The target is an N-acetyltransferase domain-containing protein from Gammaproteobacteria.

Target sequence: MNETTNQNTQKANYTLSPYEGVMSSEMIALFTQTFSDSEGEVEGKTIGSLVGDLLSTTPERELKGFVAKQDNRLIAGVLFTPLRFENGEVGYLLSPMATLTECQGKGVGQALINFGLEHLKQQGIELVFTYGDPNFYSRVGFQPVTEAQFKAPHTLSFPHGWLAQSLVGELTPIQGTSSCVQGLDSPAYW

Starting minibinder sequence: MLTEEEKRFKEELREFARSRGQEAIFSIFSGEPQGPPIMILEHNLTEETLEEVKEKIREWYESR

Co-folded model of the target and the binder:
């Protein structure tokens, strides 16, 4: 069990560790609560169900999750799942991520993502993607890419949010289509 | 927390779907970090309406 106490966060103590399947209910509750706080109970419940489906349908060997805990409570979570290209190359997609509402704005999410990225690198993963806010993700090493460089699994409604990084060197475009895991494989999500 | 602009746009999308006799739940990933893309969740949109909604989302982001 590899846990890291982050001593850099504004005097708050929390630990970082890999996600384990026994945490599935806590992970679902984290996403449910965070999105309920921001959008309402209907949205929060729906997002919680999406996370539950993602956790249950993604093979354990393929799911790379990471969590932050404080006072024996999950305060942040992030999931990485495979993004497979037609030519056989495999990258990992960061999605989704949440930080508990009262813990936001304190660097917890950045620390958690960096913790996850280092673990992925040590496991031999070379290429990571995310689909989200370029202003935030640039702080943890992501840069904009185009659909011409790396095709997304579905046509994007927000192409400026298509981001990637290499954990080993420079980004090199990959030809051909890509596919994500079943739990993210809806054109409505992209 | 969603901005007032984001709340209005979600309602605009919902009203558009309803004008076609269709329903959808829209969510903006607003955890840390702020401002993830709008997702279309549980819905009964036709393929045509889904494509139109995605184009409205794209246009909204381009206009900001």
């Amino acid at each position: 069990m590899n846990e890291t106490t982050n001593q850099n966060t504004q005097k708050a103590n929390y630990t970082l560790s890999p996600y384990e399947g026994v945490m599935s209910s806590e992970m679902i509750a984290l996403f449910t609560q965070t999105f309920s706080d921001s959008e309402g109970e209907v949205e929060g419940k729906t997002i919680g169900s999406l996370v539950g489906d993602l956790l249950s349908t993604t093979p354990e060997r393929e799911l790379k999750g990471f969590v932050a805990k404080q006072d024996n409570r999950l305060i942040a979570g992030v999931l990485f799942t495979p993004l497979r290209f037609e030519n056989g190359e495999v990258g990992y997609l960061l999605s989704p991520m949440a930080t508990l509402t009262e813990c936001q704005g304190k660097g917890v999410g950045q620390a958690l993502i960096n913790f996850g990225l280092e673990h992925l690198k040590q496991q031999g993963i070379e290429l990571v993607f995310t689909y989200g806010d370029p202003n935030f993700y640039s702080r943890v090493g992501f840069q904009p890419v185009t659909e011409a460089q790396f095709k997304a699994p579905h046509t994007l409604s927000f192409p400026h949010g298509w981001l990637a990084q290499s954990l080993v060197g420079e980004l090199t475009p990959i030809q051909g289509t890509s596919s994500c895991v079943q739990g993210l494989d809806s054109p409505a999500y992209w | 927390m969603l901005t007032e602009e984001e709340k209005r746009f979600k309602e605009e999308l919902r009203e558009f779907a309803r004008s076609r006799g269709q329903e959808a739940i829209f969510s903006i990933f607003s955890g840390e970090p702020q401002g993830p893309p709008i997702m279309i969740l549980e819905h009964n949109l036709t393929e045509e309406t889904l494509e139109e909604v995605k184009e409205k989302i794209r246009e909204w982001y381009e206009s900001r």

Every structure described here, and every gain, loss or lack of change in binding, is computed rather than measured.

The first candidate, R58K in the binder, is predicted to leave binding about the same. In helix 2, lysine keeps arginine's contact with target P159 and adds contact with S157, including a backbone hydrogen bond. These additions bring no evident benefit, so the starting design remains the template, the best design so far.

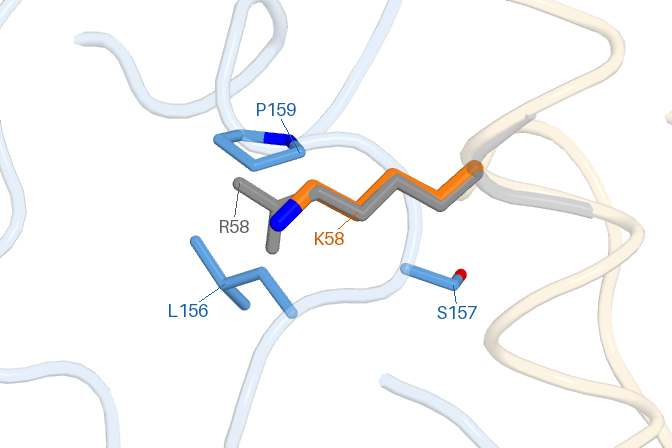
R58K near target L156, S157 and P159, with the old side chain gray, the new one orange and target residues blue. Only one of the repeated predictions is pictured each time, with dashes for its possible hydrogen bonds; the text follows the consensus of the predictions, so the two can differ.

K10A+L41H is expected to reduce affinity. Alanine removes the salt bridges from helix 1 to target E39 and E43, while histidine puts a more polar group against target T46 and I47. Either could be costly, and contacts also shift elsewhere. The template is unchanged.

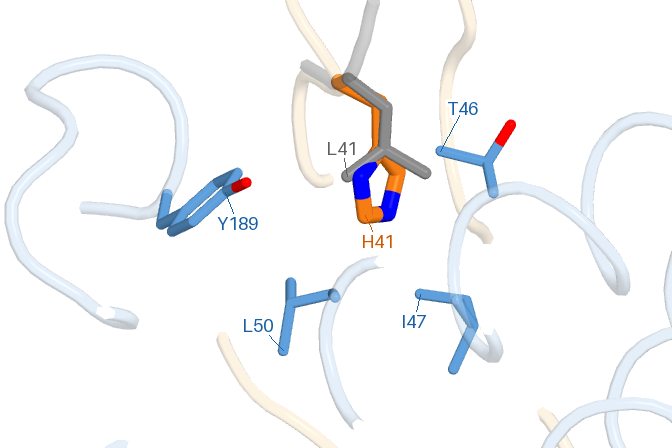
L41H beside target T46, I47, L50 and Y189.

For F29E+P33F, the predicted effect is neutral. Binder position 29 leaves target F35 and I47 for E39. The new phenylalanine rests on target T99 and forms a backbone hydrogen bond to Y137, where proline only grazed M97. Gains and losses may cancel, and neither substitution is kept.

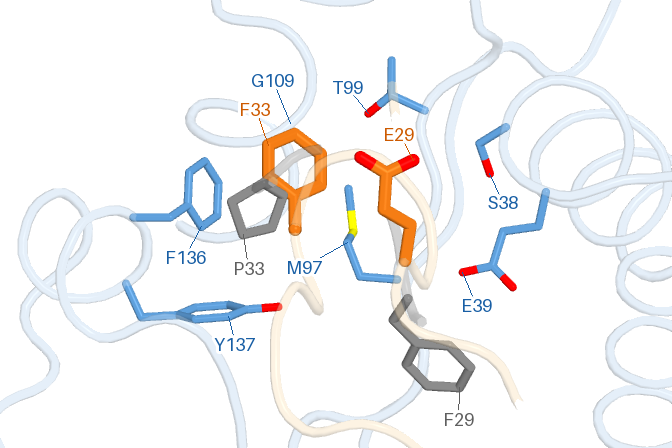
F29E+P33F with target S38, E39, M97, T99 and Y137.

A17V+P36F+I38M is predicted to strengthen binding and becomes the template. Binder P36 had no stable contact, but phenylalanine reaches target S95, Y131, Y189 and W190, a largely aromatic patch suited to a ring. Binder V17 makes no lasting contact and M38 only marginal ones, so F36 is the likeliest contributor, though it is not tested alone. Elsewhere, binder R14 gains a salt bridge to target E43, and binder F29 leaves target F35 and I47.

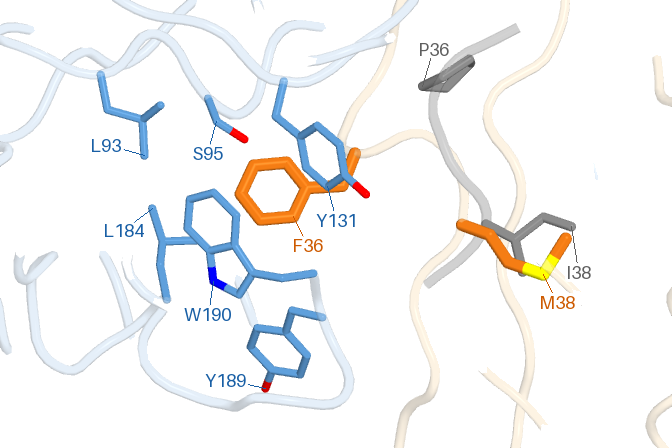
P36F+I38M near target S95, Y131, Y189 and W190, with the old binder overlaid on the new pose.

F26I is expected to make little difference to affinity and is not adopted. Either side chain in strand 1 only brushes target E39 and E43. Binder F29 returns to target F35 and I47 without apparent benefit.

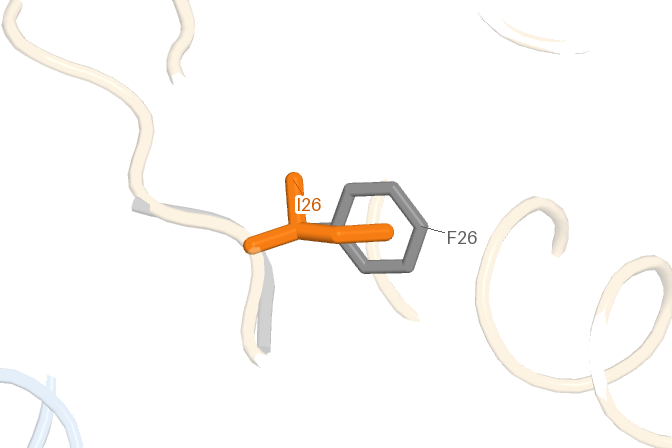
F26I, with no target residue near enough to draw.

S27K is predicted to weaken binding, so serine stays. Its hydrogen bond to target E39 gives way to a salt bridge, and lysine also lies against target F35 and I47. The added contacts do not explain the decline.

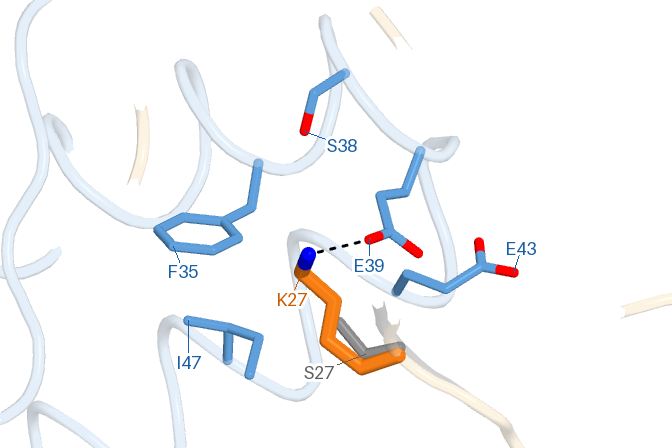
S27K among target F35, S38, E39, E43 and I47.

The predicted effect of P37W+R58G is negative. Tryptophan retains target Y131 and F158 but loses G132. Glycine gives up target P159 and a hydrogen bond to the L156 backbone. Removing a loop proline and placing glycine in a helix could each loosen the binder, and the pair is dropped.

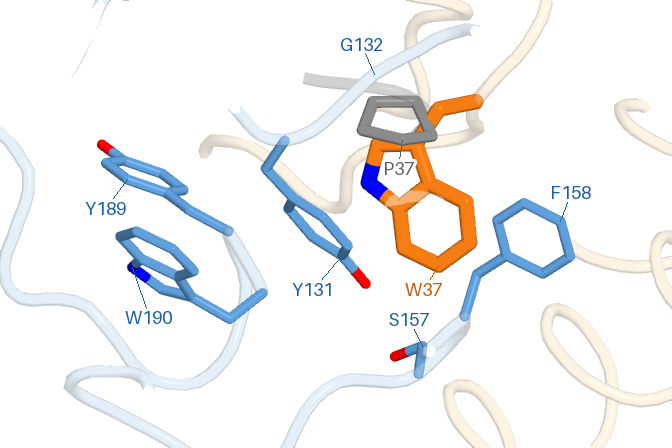
P37W with target Y131, G132, F158, Y189 and W190.

L41M+Y61K is expected to reduce affinity and is set aside. Methionine still meets target T46, I47 and Y189, and lysine still meets target F158. The unchanged partners leave the cause open, although flexible chains may fit these surfaces less snugly than leucine and an aromatic ring.

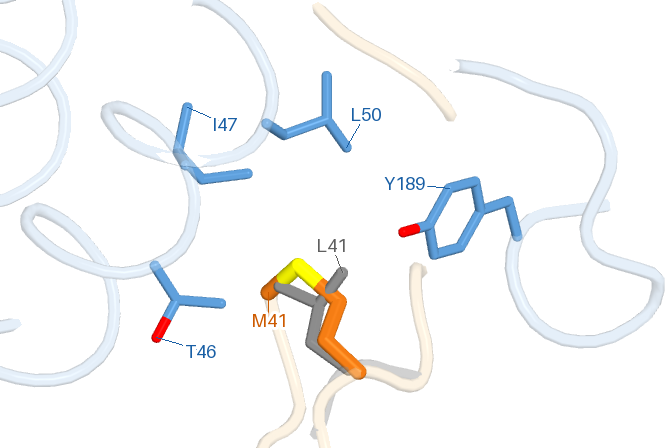
L41M beside target T46, I47, L50 and Y189.

P33S+R64Q is expected to enhance affinity, and both substitutions enter the template. Serine settles against target F35, whereas proline only skimmed M97 and A98. Binder position 64 has no stable contact before or after. A better loop fit is plausible, but an effect of removing the terminal arginine's charge cannot be excluded.

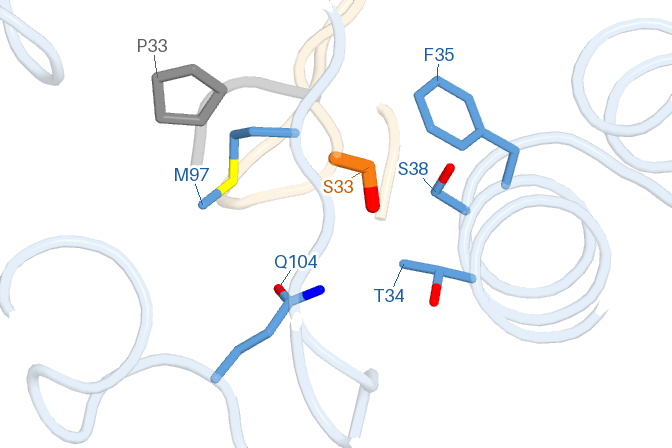
P33S near target T34, F35, S38, M97 and Q104, with the old binder overlaid on the new pose.

L50A+I57K+Y61S is predicted to weaken binding greatly. Alanine loses target A188, as does binder H43. Lysine adds a hydrogen bond to target S157, and serine adds one to H160 while staying beside F158. These polar contacts apparently cannot replace the hydrophobic face of helix 2, which may also support the fold. The template stands.

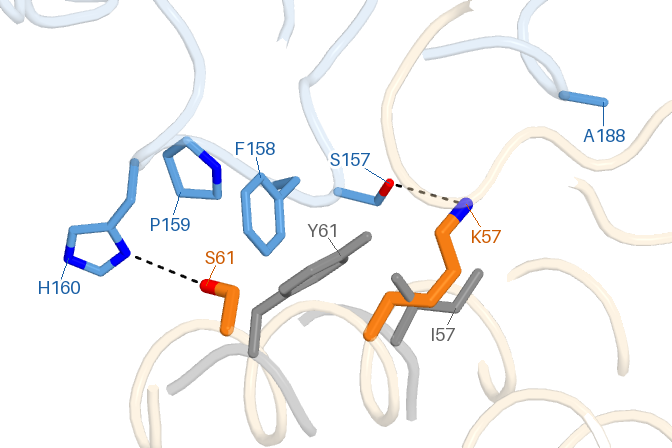
I57K+Y61S with target S157, F158, P159, H160 and A188.

For F29S, the predicted effect is positive, and this candidate becomes the template. Binder F29 had by now moved against target G132, D133 and F158, while serine makes no persistent contact. The gain belongs to this substitution alone, but lost contacts do not explain it. Perhaps the bulky ring, whose partners vary between designs, hindered the loop's fit.

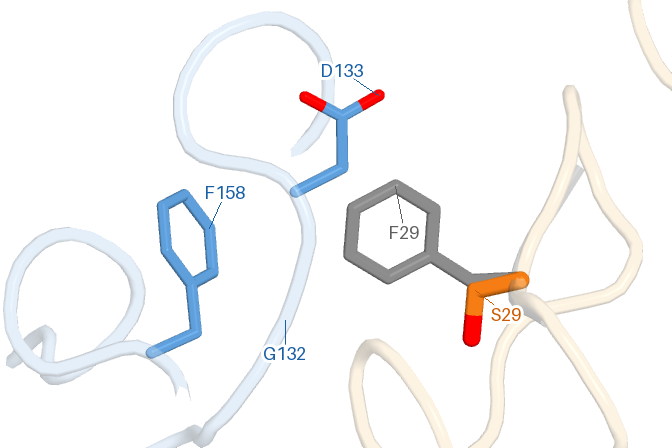
F29S near target G132, D133 and F158.

E32R+L50V+I57L is expected to reduce affinity sharply and is not kept. Binder E32 hydrogen-bonded to target T99 and the G105 backbone and lay against Q104 and F136, whereas arginine merely grazes Q104. Binder Q34 and F36 also lose contacts. Valine and leucine retain target A188 and S157, respectively, which points to the charge reversal without isolating it.

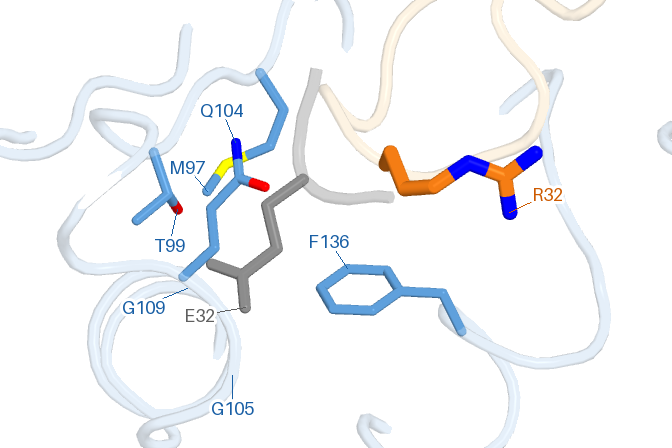
E32R with target M97, T99, Q104, G105 and F136.

S33D+F36L+P37V has a strongly negative predicted effect. Aspartate leaves target F35, and leucine loses the whole patch that held the phenylalanine, including target Y131, Y189 and W190. Valine keeps proline's partners. Binder E32 and Q34 lose hydrogen bonds to the target backbone as well, suggesting that the loop is broadly unseated. The template is retained.

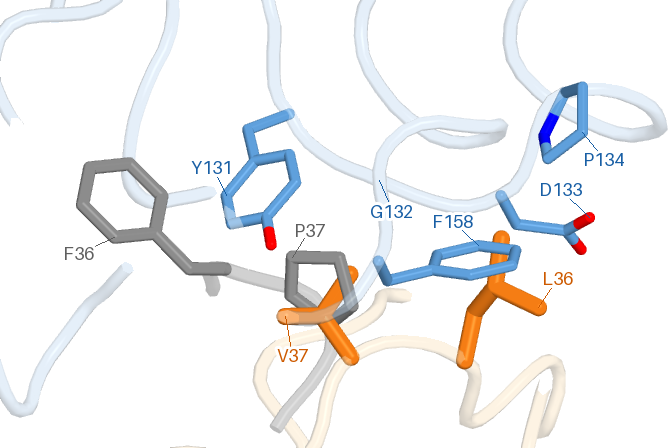
F36L+P37V near target Y131, G132, D133 and F158, with the old binder overlaid on the new pose.

Q34W+I40F is predicted to weaken binding and is discarded. The backbone hydrogen bonds to target M97 and A188 survive. However, tryptophan loses target F136 and glutamine's hydrogen bond to the D133 backbone, while phenylalanine no longer nestles against A188. The larger rings seem to preserve backbone pairing at the expense of side-chain fit.

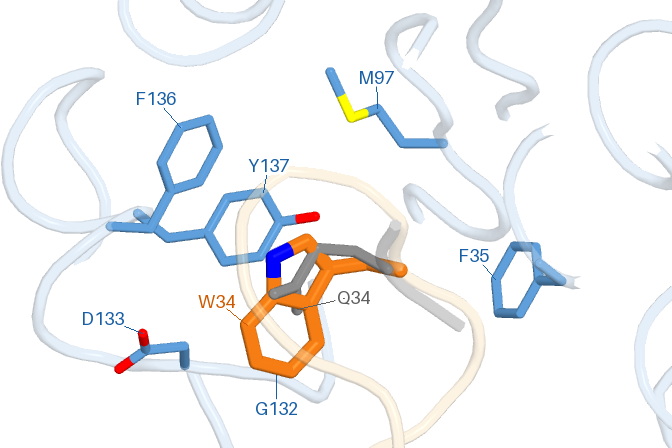
Q34W among target F35, M97, D133, F136 and Y137.

With I25F+S27G, the predicted effect is negative, leaving the template as it is. Phenylalanine keeps target V42 but loses E43. Glycine gives up serine's hydrogen bond to target E39 and its contact with I47, and may also make strand 1 less stable.

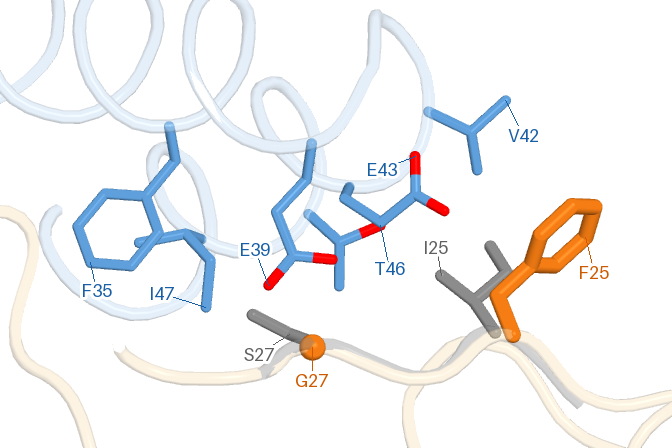
I25F+S27G with target E39, V42, E43, T46 and I47.

I25F+I40T+K54E is expected to reduce affinity and is not carried forward. Phenylalanine again loses target E43, while threonine preserves the contacts with target A188. Glutamate cannot donate lysine's hydrogen bonds to the backbone of target T155 and P187. That is a plausible cost, though I25F may share responsibility.

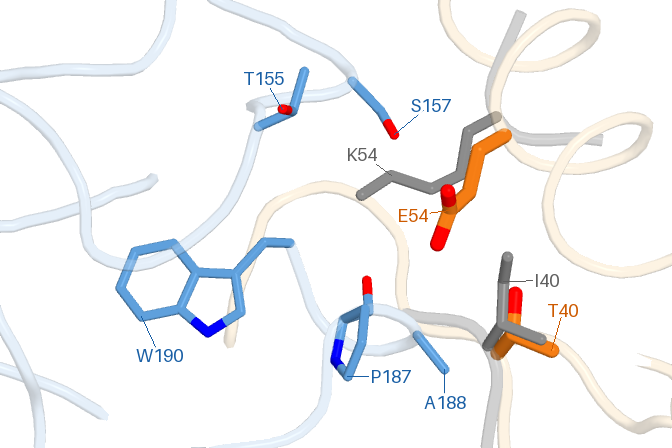
I40T+K54E beside target T155, S157, P187, A188 and W190.

Q34R+P37L is predicted to weaken binding greatly, and the template stays. Arginine only brushes target D133, losing glutamine's hydrogen bonds to the M97 and D133 backbones and its contacts with F136 and Y137. Leucine keeps target Y131 and F158 but loses G132. The wider loss at binder position 34 suggests that it matters more, although the substitutions are not separated.

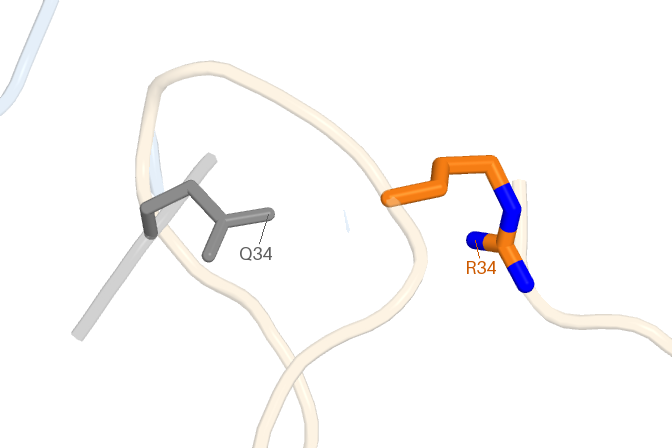
Q34R, with the old binder overlaid on the new pose and no target residue near enough to draw.

The best design overall is the F29S candidate, which carries A17V+F29S+P33S+P36F+I38M+R64Q relative to the start. It is predicted to bind far better than the starting design, and its interface is modelled with confidence.

Final sequence: MLTEEEKRFKEELREFVRSRGQEAIFSISSGESQGFPMMILEHNLTEETLEEVKEKIREWYESQ

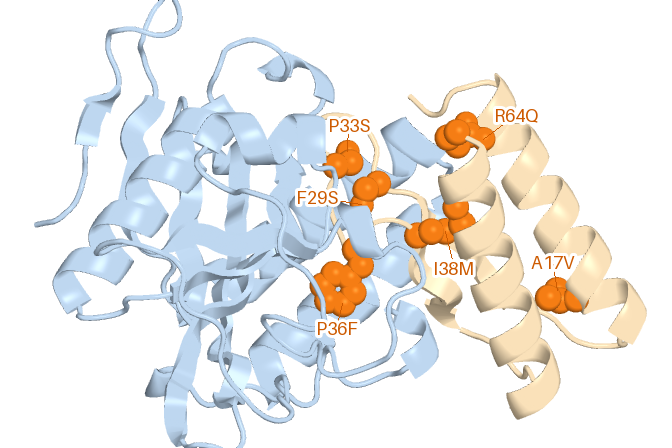
The final complex, with the target pale blue, the binder pale orange and side chains that differ from the start as orange spheres.

The predictions favor a binder anchored by its loop at positions 32 to 37, though most of the evidence comes from combined substitutions. The preferred loop has glutamate at 32 to hydrogen-bond with target T99 and G105, glutamine at 34 to reach the backbone of target M97 and D133, phenylalanine at 36 for the patch around target Y131, Y189 and W190, and proline at 37 against target G132 and F158. Small serines suit binder positions 29 and 33.

Around that loop, the favored binder keeps K10 opposite target E39 and E43, and K54 as a donor to the backbone of target T155 and P187. On its strands, I25, S27 and L41 supply aliphatic surface and a small hydroxyl to the target helix running through E39 to I47, while binder I40 pairs with the backbone of target A188. Its second helix keeps a hydrophobic face of L50, I57 and Y61.

The predictions disfavor candidates that put arginine at binder position 32 or 34, remove the ring at 36, or trade the helix 2 face for small or polar residues. They also caution against extra bulk at 25, 27, 34, 37 and 40. An added salt bridge or hydrogen bond is not by itself a reason to expect tighter binding to this target.